The target was a polyketide cyclase / dehydrase and lipid transport protein from Actinomycetes.

Target sequence: MGVTSIQVADEVFVAAAPPSAAAVIGDPANWRKWWPDLRLAVTEDRGEQGVRWRVEGPVSGTMEIWNEAVLDGFVLHYFLHAEPTGPLPEDARARADVLAEVNKQRRVTGKDVSFEVKRLLEDGRVIGGPAAGHEAAAPGRDASAAGTR

Starting minibinder sequence: GVMRLFKKDPELFALLREFQSAVESFQEKLENITLEEFAQFLKELFSLAEQMIDIARSKMPEEDAAEVTEYVLMDLFDGISSPYRRQ

Modelled complex:
Amino acid sequence: MGVTSIQVADEVFVAAAPPSAAAVIGDPANWRKWWPDLRLAVTEDRGEQGVRWRVEGPVSGTMEIWNEAVLDGFVLHYFLHAEPTGPLPEDARARADVLAEVNKQRRVTGKDVSFEVKRLLEDGRVIGGPAAGHEAAAPGRDASAAGTR
Amino acid sequence: GVMRLFKKDPELFALLREFQSAVESFQEKLENITLEEFAQFLKELFSLAEQMIDIARSKMPEEDAAEVTEYVLMDLFDGISSPYRRQ
């Protein structure tokens, strides 16, 4: 894939079983809520491992959520590679400023969605469990799970 | 990505988990938070960020520690500014 003007890559840890992710991340009603300005077409549905989309709207390109099983949960990787679809200034400096602002907006939106997924999935775990008030430190046990892709 | 560095150090990864959970909790409570509670949450977030940066600086080559530091600061600013950016 060539280099795009808009590039976002971010990671959030979700303390929930990876199978629980598919129902939240794969639900189009959630996508409309998360990205109301985008039209998404699924290009690959990998269930609990994530989804890839073709994106149209104010930006055009590809978007992906990839879940990497780690310890007792997973790392949610968010990617967006896109171009703005609206007019850009002809002046190089002005164009760079607009692109930087679009990048910032898409990055913050992606982070917001990633934390919303974290909230939804962690909220659904057994209450009285310790995750909110007692986050057990990972003692380094079985950290090698990240090596299996 | 930077997650490769966090996964190599269980102490650092545990702090990342705690930090991201604290950011989530902060965002959930913002609508009903007093000024004093807000200040306390900020102190906690900055303390966790500082701990991660210190561990990275002590345990990693300078280039890797800088990568971790940049990620932690970006994650902190993005997490804090999201509630204030909402229209």

Every structure and every effect on binding described here came from computational prediction, and none was measured.

## Candidate 1: Q27->R

Q27, on the binder's second helix, only grazed the target's F115. With Q27->R, predicted affinity improved over the starting design. The arginine lay against the target's F115 and D112 and formed a salt bridge with D112, so its reach and positive charge probably both helped. This candidate became the current lead.

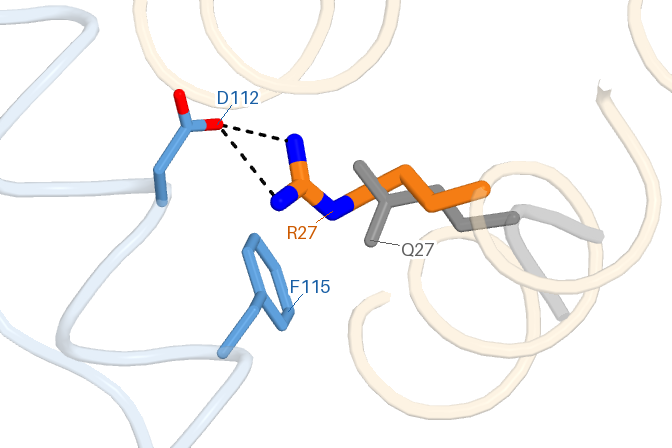
Q27->R beside the target's D112 and F115, with the old side chain gray, the new one orange and target residues blue. These views use one predicted model apiece and draw its polar contacts as dashes; the description keeps to bonds found in a majority of the models.

## Candidate 2: G1->H

G1, at the binder's N-terminus, had no lasting contact with the target. What was modeled here was G1->H, and it appeared to leave binding essentially unaffected. The histidine found no steady partner either, and the substitution was not kept.

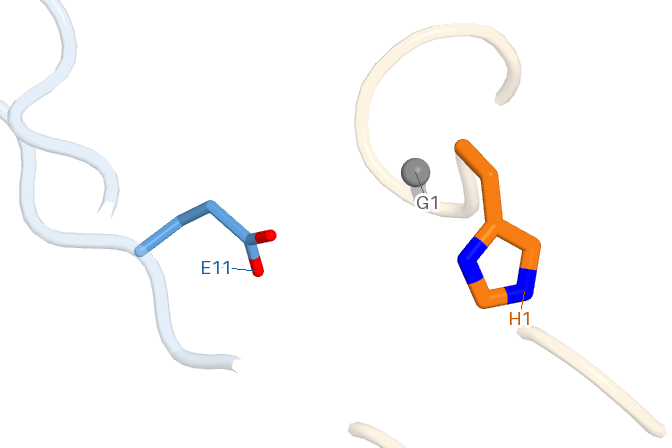
G1->H, shown with the target's E11.

## Candidate 3: E24->A

The binder's E24, on helix 2, rested against the target's F115, K118 and R119 and hydrogen-bonded to the R119 backbone, while lying near the target's negatively charged E122. With E24->A, predicted binding went up sharply. Alanine still touched F115 and K118. Relief of charge repulsion, perhaps with an easier fit for a small side chain, apparently outweighed the lost hydrogen bond. This became the current lead.

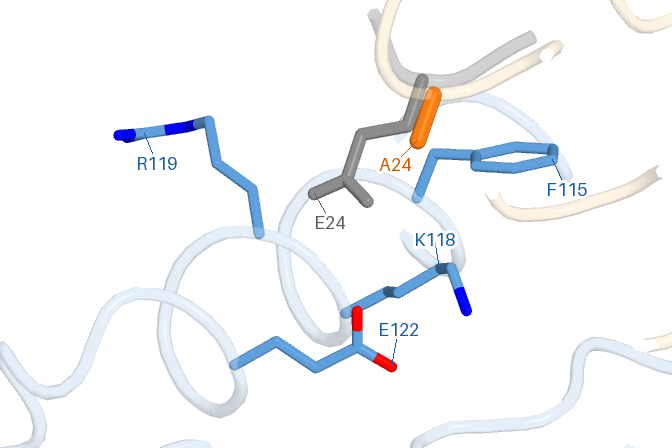
E24->A among the target's F115, K118, R119 and E122.

## Candidate 4: V23->Q and P83->L

The binder's V23, on helix 2, touched the target's F115, and its P83, on helix 4, touched the target's V108. Following V23->Q and P83->L, predicted binding was enhanced. Q23 stayed against F115, while L83 made no steady contact. Nearby, the binder's R85 gained contact with the target's V108 and a hydrogen bond to T109. Removing proline may have let the helix end settle differently, but neither substitution was tested alone. Both entered the current lead.

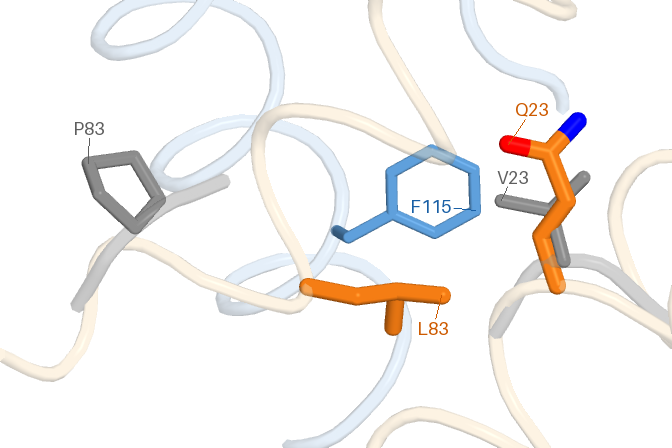
V23->Q and P83->L with the target's F115, the old binder overlaid on the new pose.

## Candidate 5: R27->Q

The binder's R27 formed a salt bridge with the target's D112 and leaned on F115. Versus the current lead, R27->Q was predicted to bind worse. Glutamine kept the F115 contact but offered D112 only a neutral hydrogen bond. Together with candidate 1, this suggested that the charge mattered, and arginine stayed.

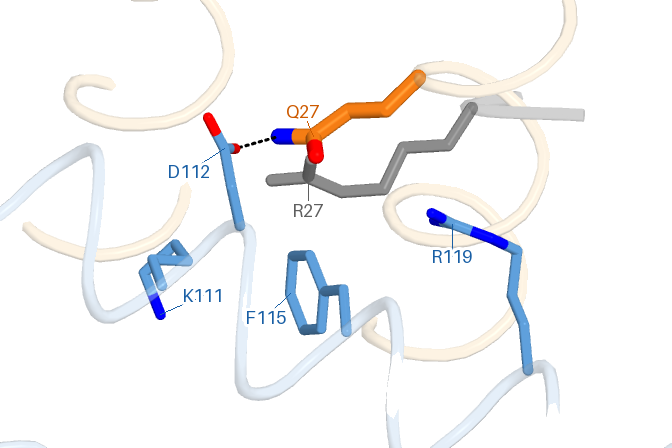
R27->Q near the target's K111, D112, F115 and R119.

## Candidate 6: M3->P

M3, on the binder's first helix, lay across the target's strand residues E11, V75 and H77. With M3->P, predicted affinity fell far below that of the current lead. Proline reached only E11. It probably lacked the length to cover this patch and, having no backbone NH, may also have disturbed the helix. Methionine was retained.

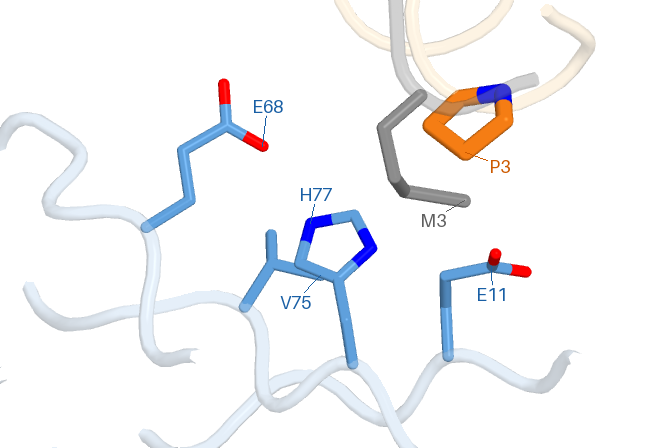
M3->P facing the target's E11, E68, V75 and H77.

## Candidate 7: D78->F

The binder's D78, on helix 4, touched the target's R107 and K111 and formed a salt bridge with R107. D78->F appeared in the model to leave binding about unchanged. The ring settled against the target's K104, R107 and V108, so nonpolar contact may have made up for the lost charge pair. The current lead kept D78.

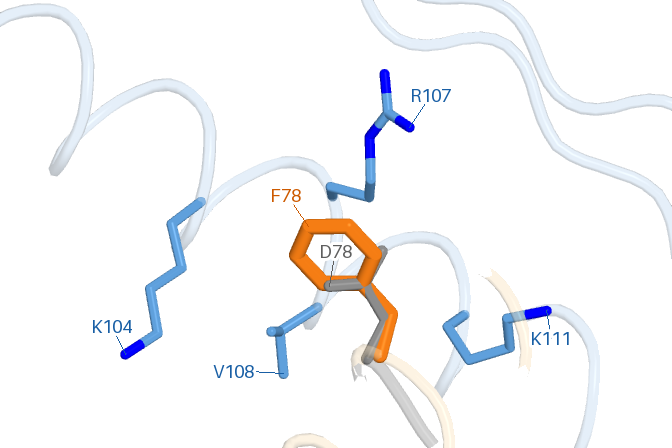
D78->F beside the target's K104, R107, V108 and K111.

## Candidate 8: R17->D

R17, on the binder's helix 2, touched the target's F13 and formed a salt bridge with its D72. Predicted binding went up with R17->D. The pose shifted, and aspartate paired with the target's K118 and R125 while still touching F13. These attractions apparently outweighed the nearness of the target's E122.

New contacts elsewhere may also have helped, including the binder's E18 against the target's I127 and a backbone hydrogen bond from the binder's V2 to the target's E11. This became the current lead.

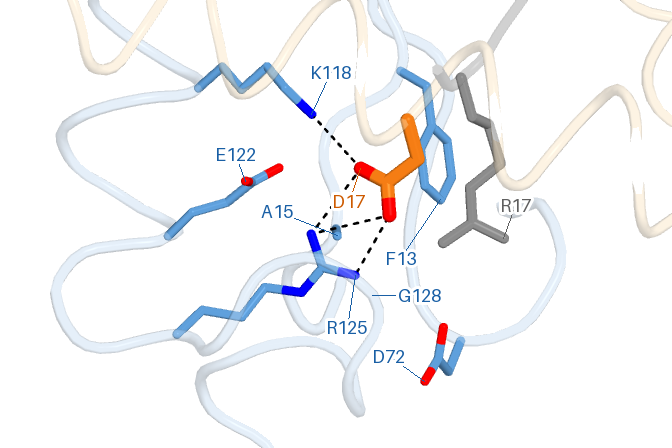
R17->D with the target's F13, D72, K118, E122 and R125.

## Candidate 9: D17->T and R27->E

The binder's D17 paired with the target's K118 and R125, and its R27 with the target's D112. Following D17->T and R27->E, predicted binding was greatly reduced. Threonine kept only the contact with the target's F13, and glutamate had no steady partner, plausibly because D112 repelled it. Salt bridges vanished at both sites, so the loss could not be assigned to either substitution. Neither was kept.

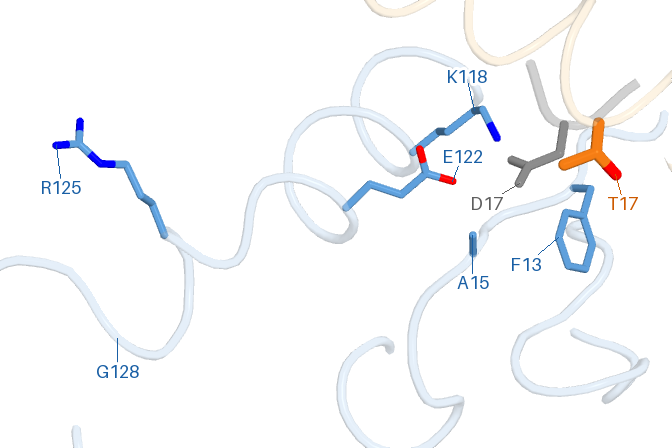
D17->T with the target's F13, K118, E122 and R125.

## Candidate 10: R27->H

In the current lead, R27 reached both D112 and F115 of the target. Versus that design, R27->H was expected to bind worse. Histidine hydrogen-bonded to D112 but lost F115. Being shorter and mostly uncharged, it apparently could not replace the salt bridge any more than glutamine could, and R27 remained.

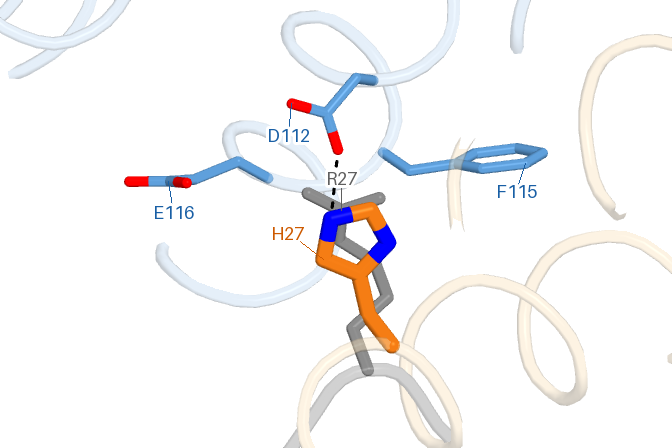
R27->H near the target's D112, F115 and E116.

## Candidate 11: E28->Q

The binder's E28, on helix 2, lay against the target's R119 in a salt bridge. With E28->Q, predicted affinity was roughly retained. Glutamine kept the contact without the charge, suggesting that this salt bridge contributed little. The current lead was unchanged.

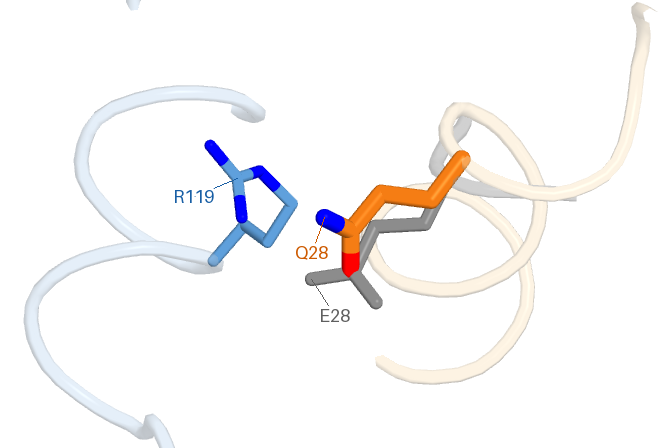
E28->Q next to the target's R119.

## Candidate 12: R85->Y

R85, near the end of the binder's helix 4, touched the target's T109 and formed a salt bridge with D112. In the model, R85->Y appeared to have little effect on binding. Tyrosine rested on the target's V108 instead. That contact may have compensated, or the salt bridge may have mattered little with the binder's R27 already serving D112. The substitution was not adopted.

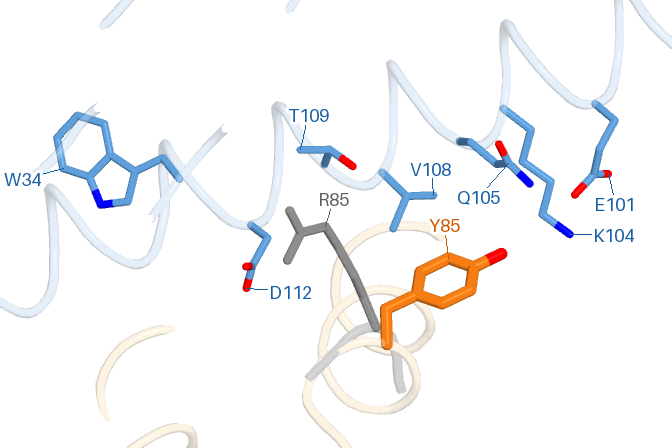
R85->Y with the target's V108, T109, D112 and neighboring residues.

## Candidate 13: Y71->F

The binder's Y71, on helix 4, hydrogen-bonded to the backbone of the target's E11. With Y71->F, predicted binding more or less stayed put. Phenylalanine lay against E11, and the binder's Q20 picked up a hydrogen bond to that residue's backbone. The hydroxyl therefore seemed dispensable, although the current lead kept tyrosine.

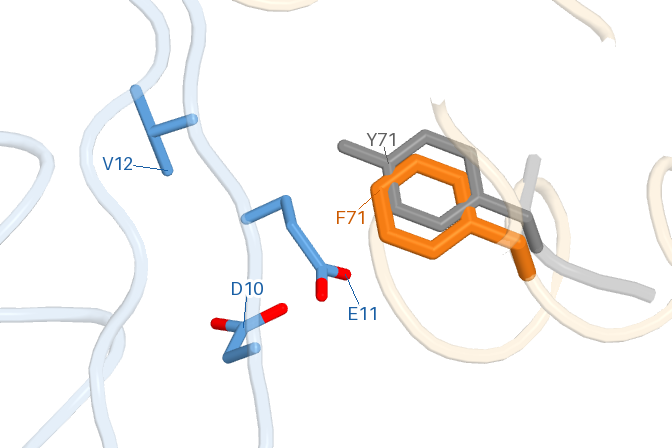
Y71->F beside the target's D10, E11 and V12.

## Candidate 14: F41->R and S82->Y

F41, on the binder's helix 3, had no steady target contact, while S82, on helix 4, sat against the target's D112. Following F41->R and S82->Y, predicted binding was reduced. R41 also made no lasting contact. Y82 touched the target's V108 and hydrogen-bonded to D112, but the binder's A24 and D78 stopped packing against the target's K118 and R107, respectively. This pair alone could not show which substitution was responsible, and both were dropped.

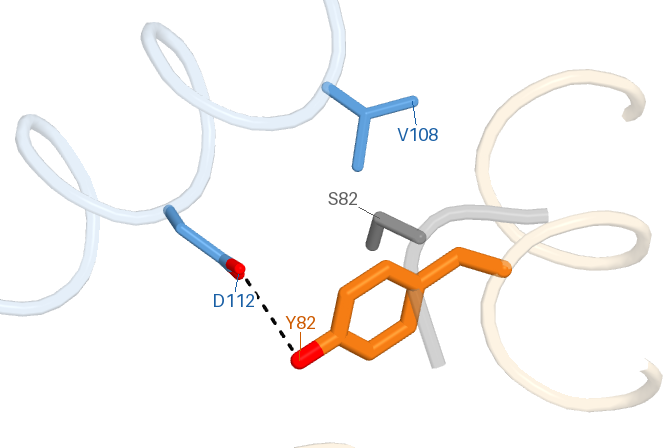
S82->Y with the target's V108 and D112, the old binder overlaid on the new pose.

## Candidate 15: S82->Y

Here the binder's S82, the small residue against the target's D112, was replaced by itself. Versus the current lead, S82->Y was predicted to bind far worse. Tyrosine again reached V108 and hydrogen-bonded to D112, while the binder's S81 lost the target's V108 and its E18 lost I127. The bulky ring may have disturbed how the binder sat. Serine stayed, and the contacts did not explain the milder loss in candidate 14.

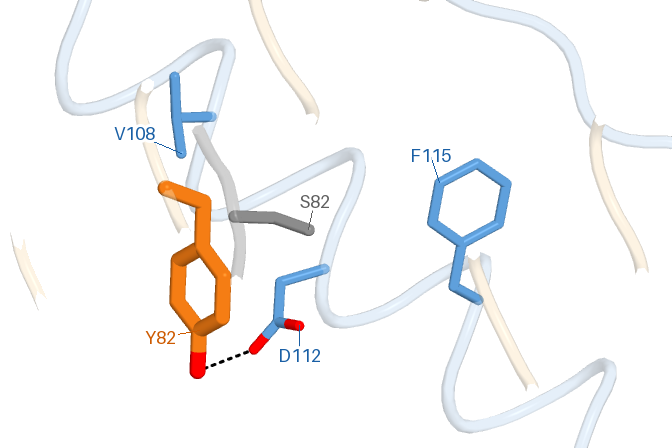
S82->Y near the target's V108, D112 and F115.

## Candidate 16: Y71->N

The binder's Y71 extended to the backbone of the target's E11. With Y71->N, predicted affinity diminished relative to the current lead. Asparagine made no steady target contact. Since phenylalanine had been tolerated, the reach and bulk of the ring probably mattered more than hydrogen bonding. Y71 was retained.

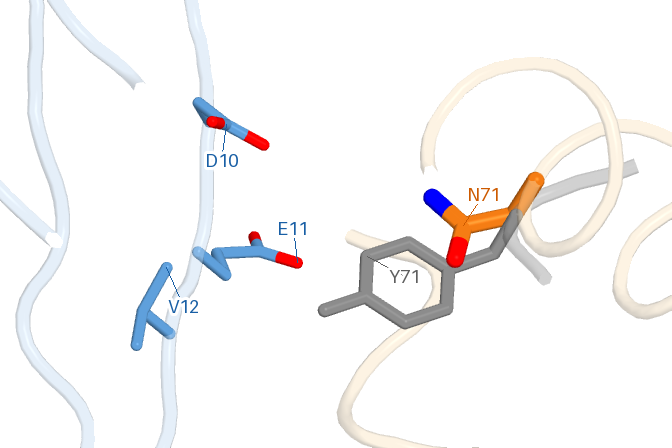
Y71->N beside the target's D10, E11 and V12.

## Candidate 17: D75->R

The binder's D75, on helix 4, formed a salt bridge with the target's K111 and lay near its acidic D10. When D75->R was modeled, it appeared to impair binding severely. The prediction settled on no reliable arrangement of the complex, so no new contacts could be read. A long, positive side chain facing K111 was a plausible but unconfirmed cause. Aspartate stayed.

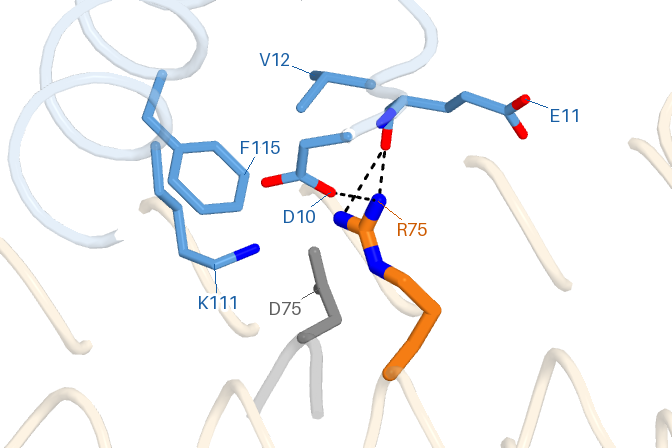
D75->R with the target's D10, E11, V12, K111 and F115.

## Candidate 18: S82->Y and R85->Y

The binder's S82 and R85 both touched the target's D112, with R85 forming a salt bridge and also reaching T109. With S82->Y and R85->Y together, predicted binding went down steeply. Y82 stayed against D112, while Y85 lay along the target's E101, K104, Q105 and V108 and hydrogen-bonded to E101. The single substitutions pointed to Y82 as the likely cause, and the new Y85 contacts did not offset the loss. Neither was carried forward.

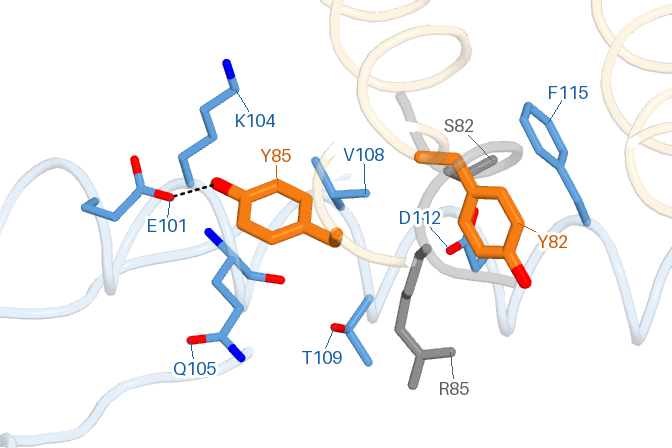
S82->Y and R85->Y along the target's E101, K104, Q105, V108 and D112.

## Candidate 19: D54->E and R85->Y

D54, on the binder's helix 3, had no lasting target contact, while R85 met the target's T109 and D112. Following D54->E and R85->Y, predicted binding was essentially unaltered. E54 found no steady partner, and Y85 rested on the target's V108, as in candidate 12. The current lead stood.

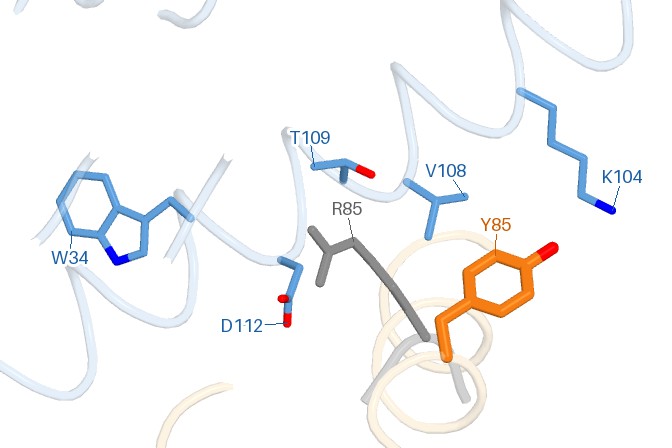
R85->Y with the target's W34, K104, V108, T109 and D112.

## The final design and the target's preferences

The best design overall was candidate 8, which carried R17->D, V23->Q, E24->A, Q27->R and P83->L and was predicted to bind far better than the starting design.

Final sequence: GVMRLFKKDPELFALLDEFQSAQASFREKLENITLEEFAQFLKELFSLAEQMIDIARSKMPEEDAAEVTEYVLMDLFDGISSLYRRQ

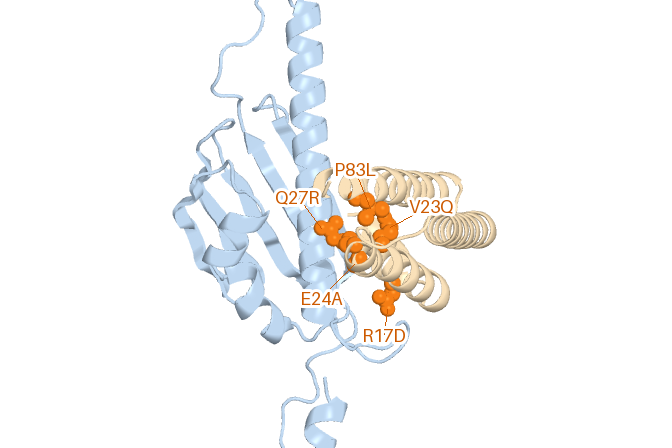
The whole final complex, with the target pale blue, the binder pale orange and side chains that differ from the start as orange spheres.

On the binder's helix 2, the predictions favored matching the target's local charges: aspartate at 17 for K118 and R125, arginine at 27 for D112 and F115, and a small, neutral alanine at 24 near E122. The binder's F13 and Q20 also sat in the interface, against the target's F13, V70 and L71 and its V12 and F115 respectively, but were never varied. Q23 and L83 were supported only as a pair.

Elsewhere on the binder, the predictions favored methionine at 3 over the target's strands, an aromatic ring at 71 beside the target's E11, aspartate at 75 opposite its K111 and a small serine at 82. Binder positions 28, 78 and 85 each gave up a salt bridge at little predicted cost. The choices to avoid, by these predictions, were proline at 3, glutamine or histidine at 27, asparagine at 71, arginine at 75, tyrosine at 82, and threonine at 17 combined with glutamate at 27.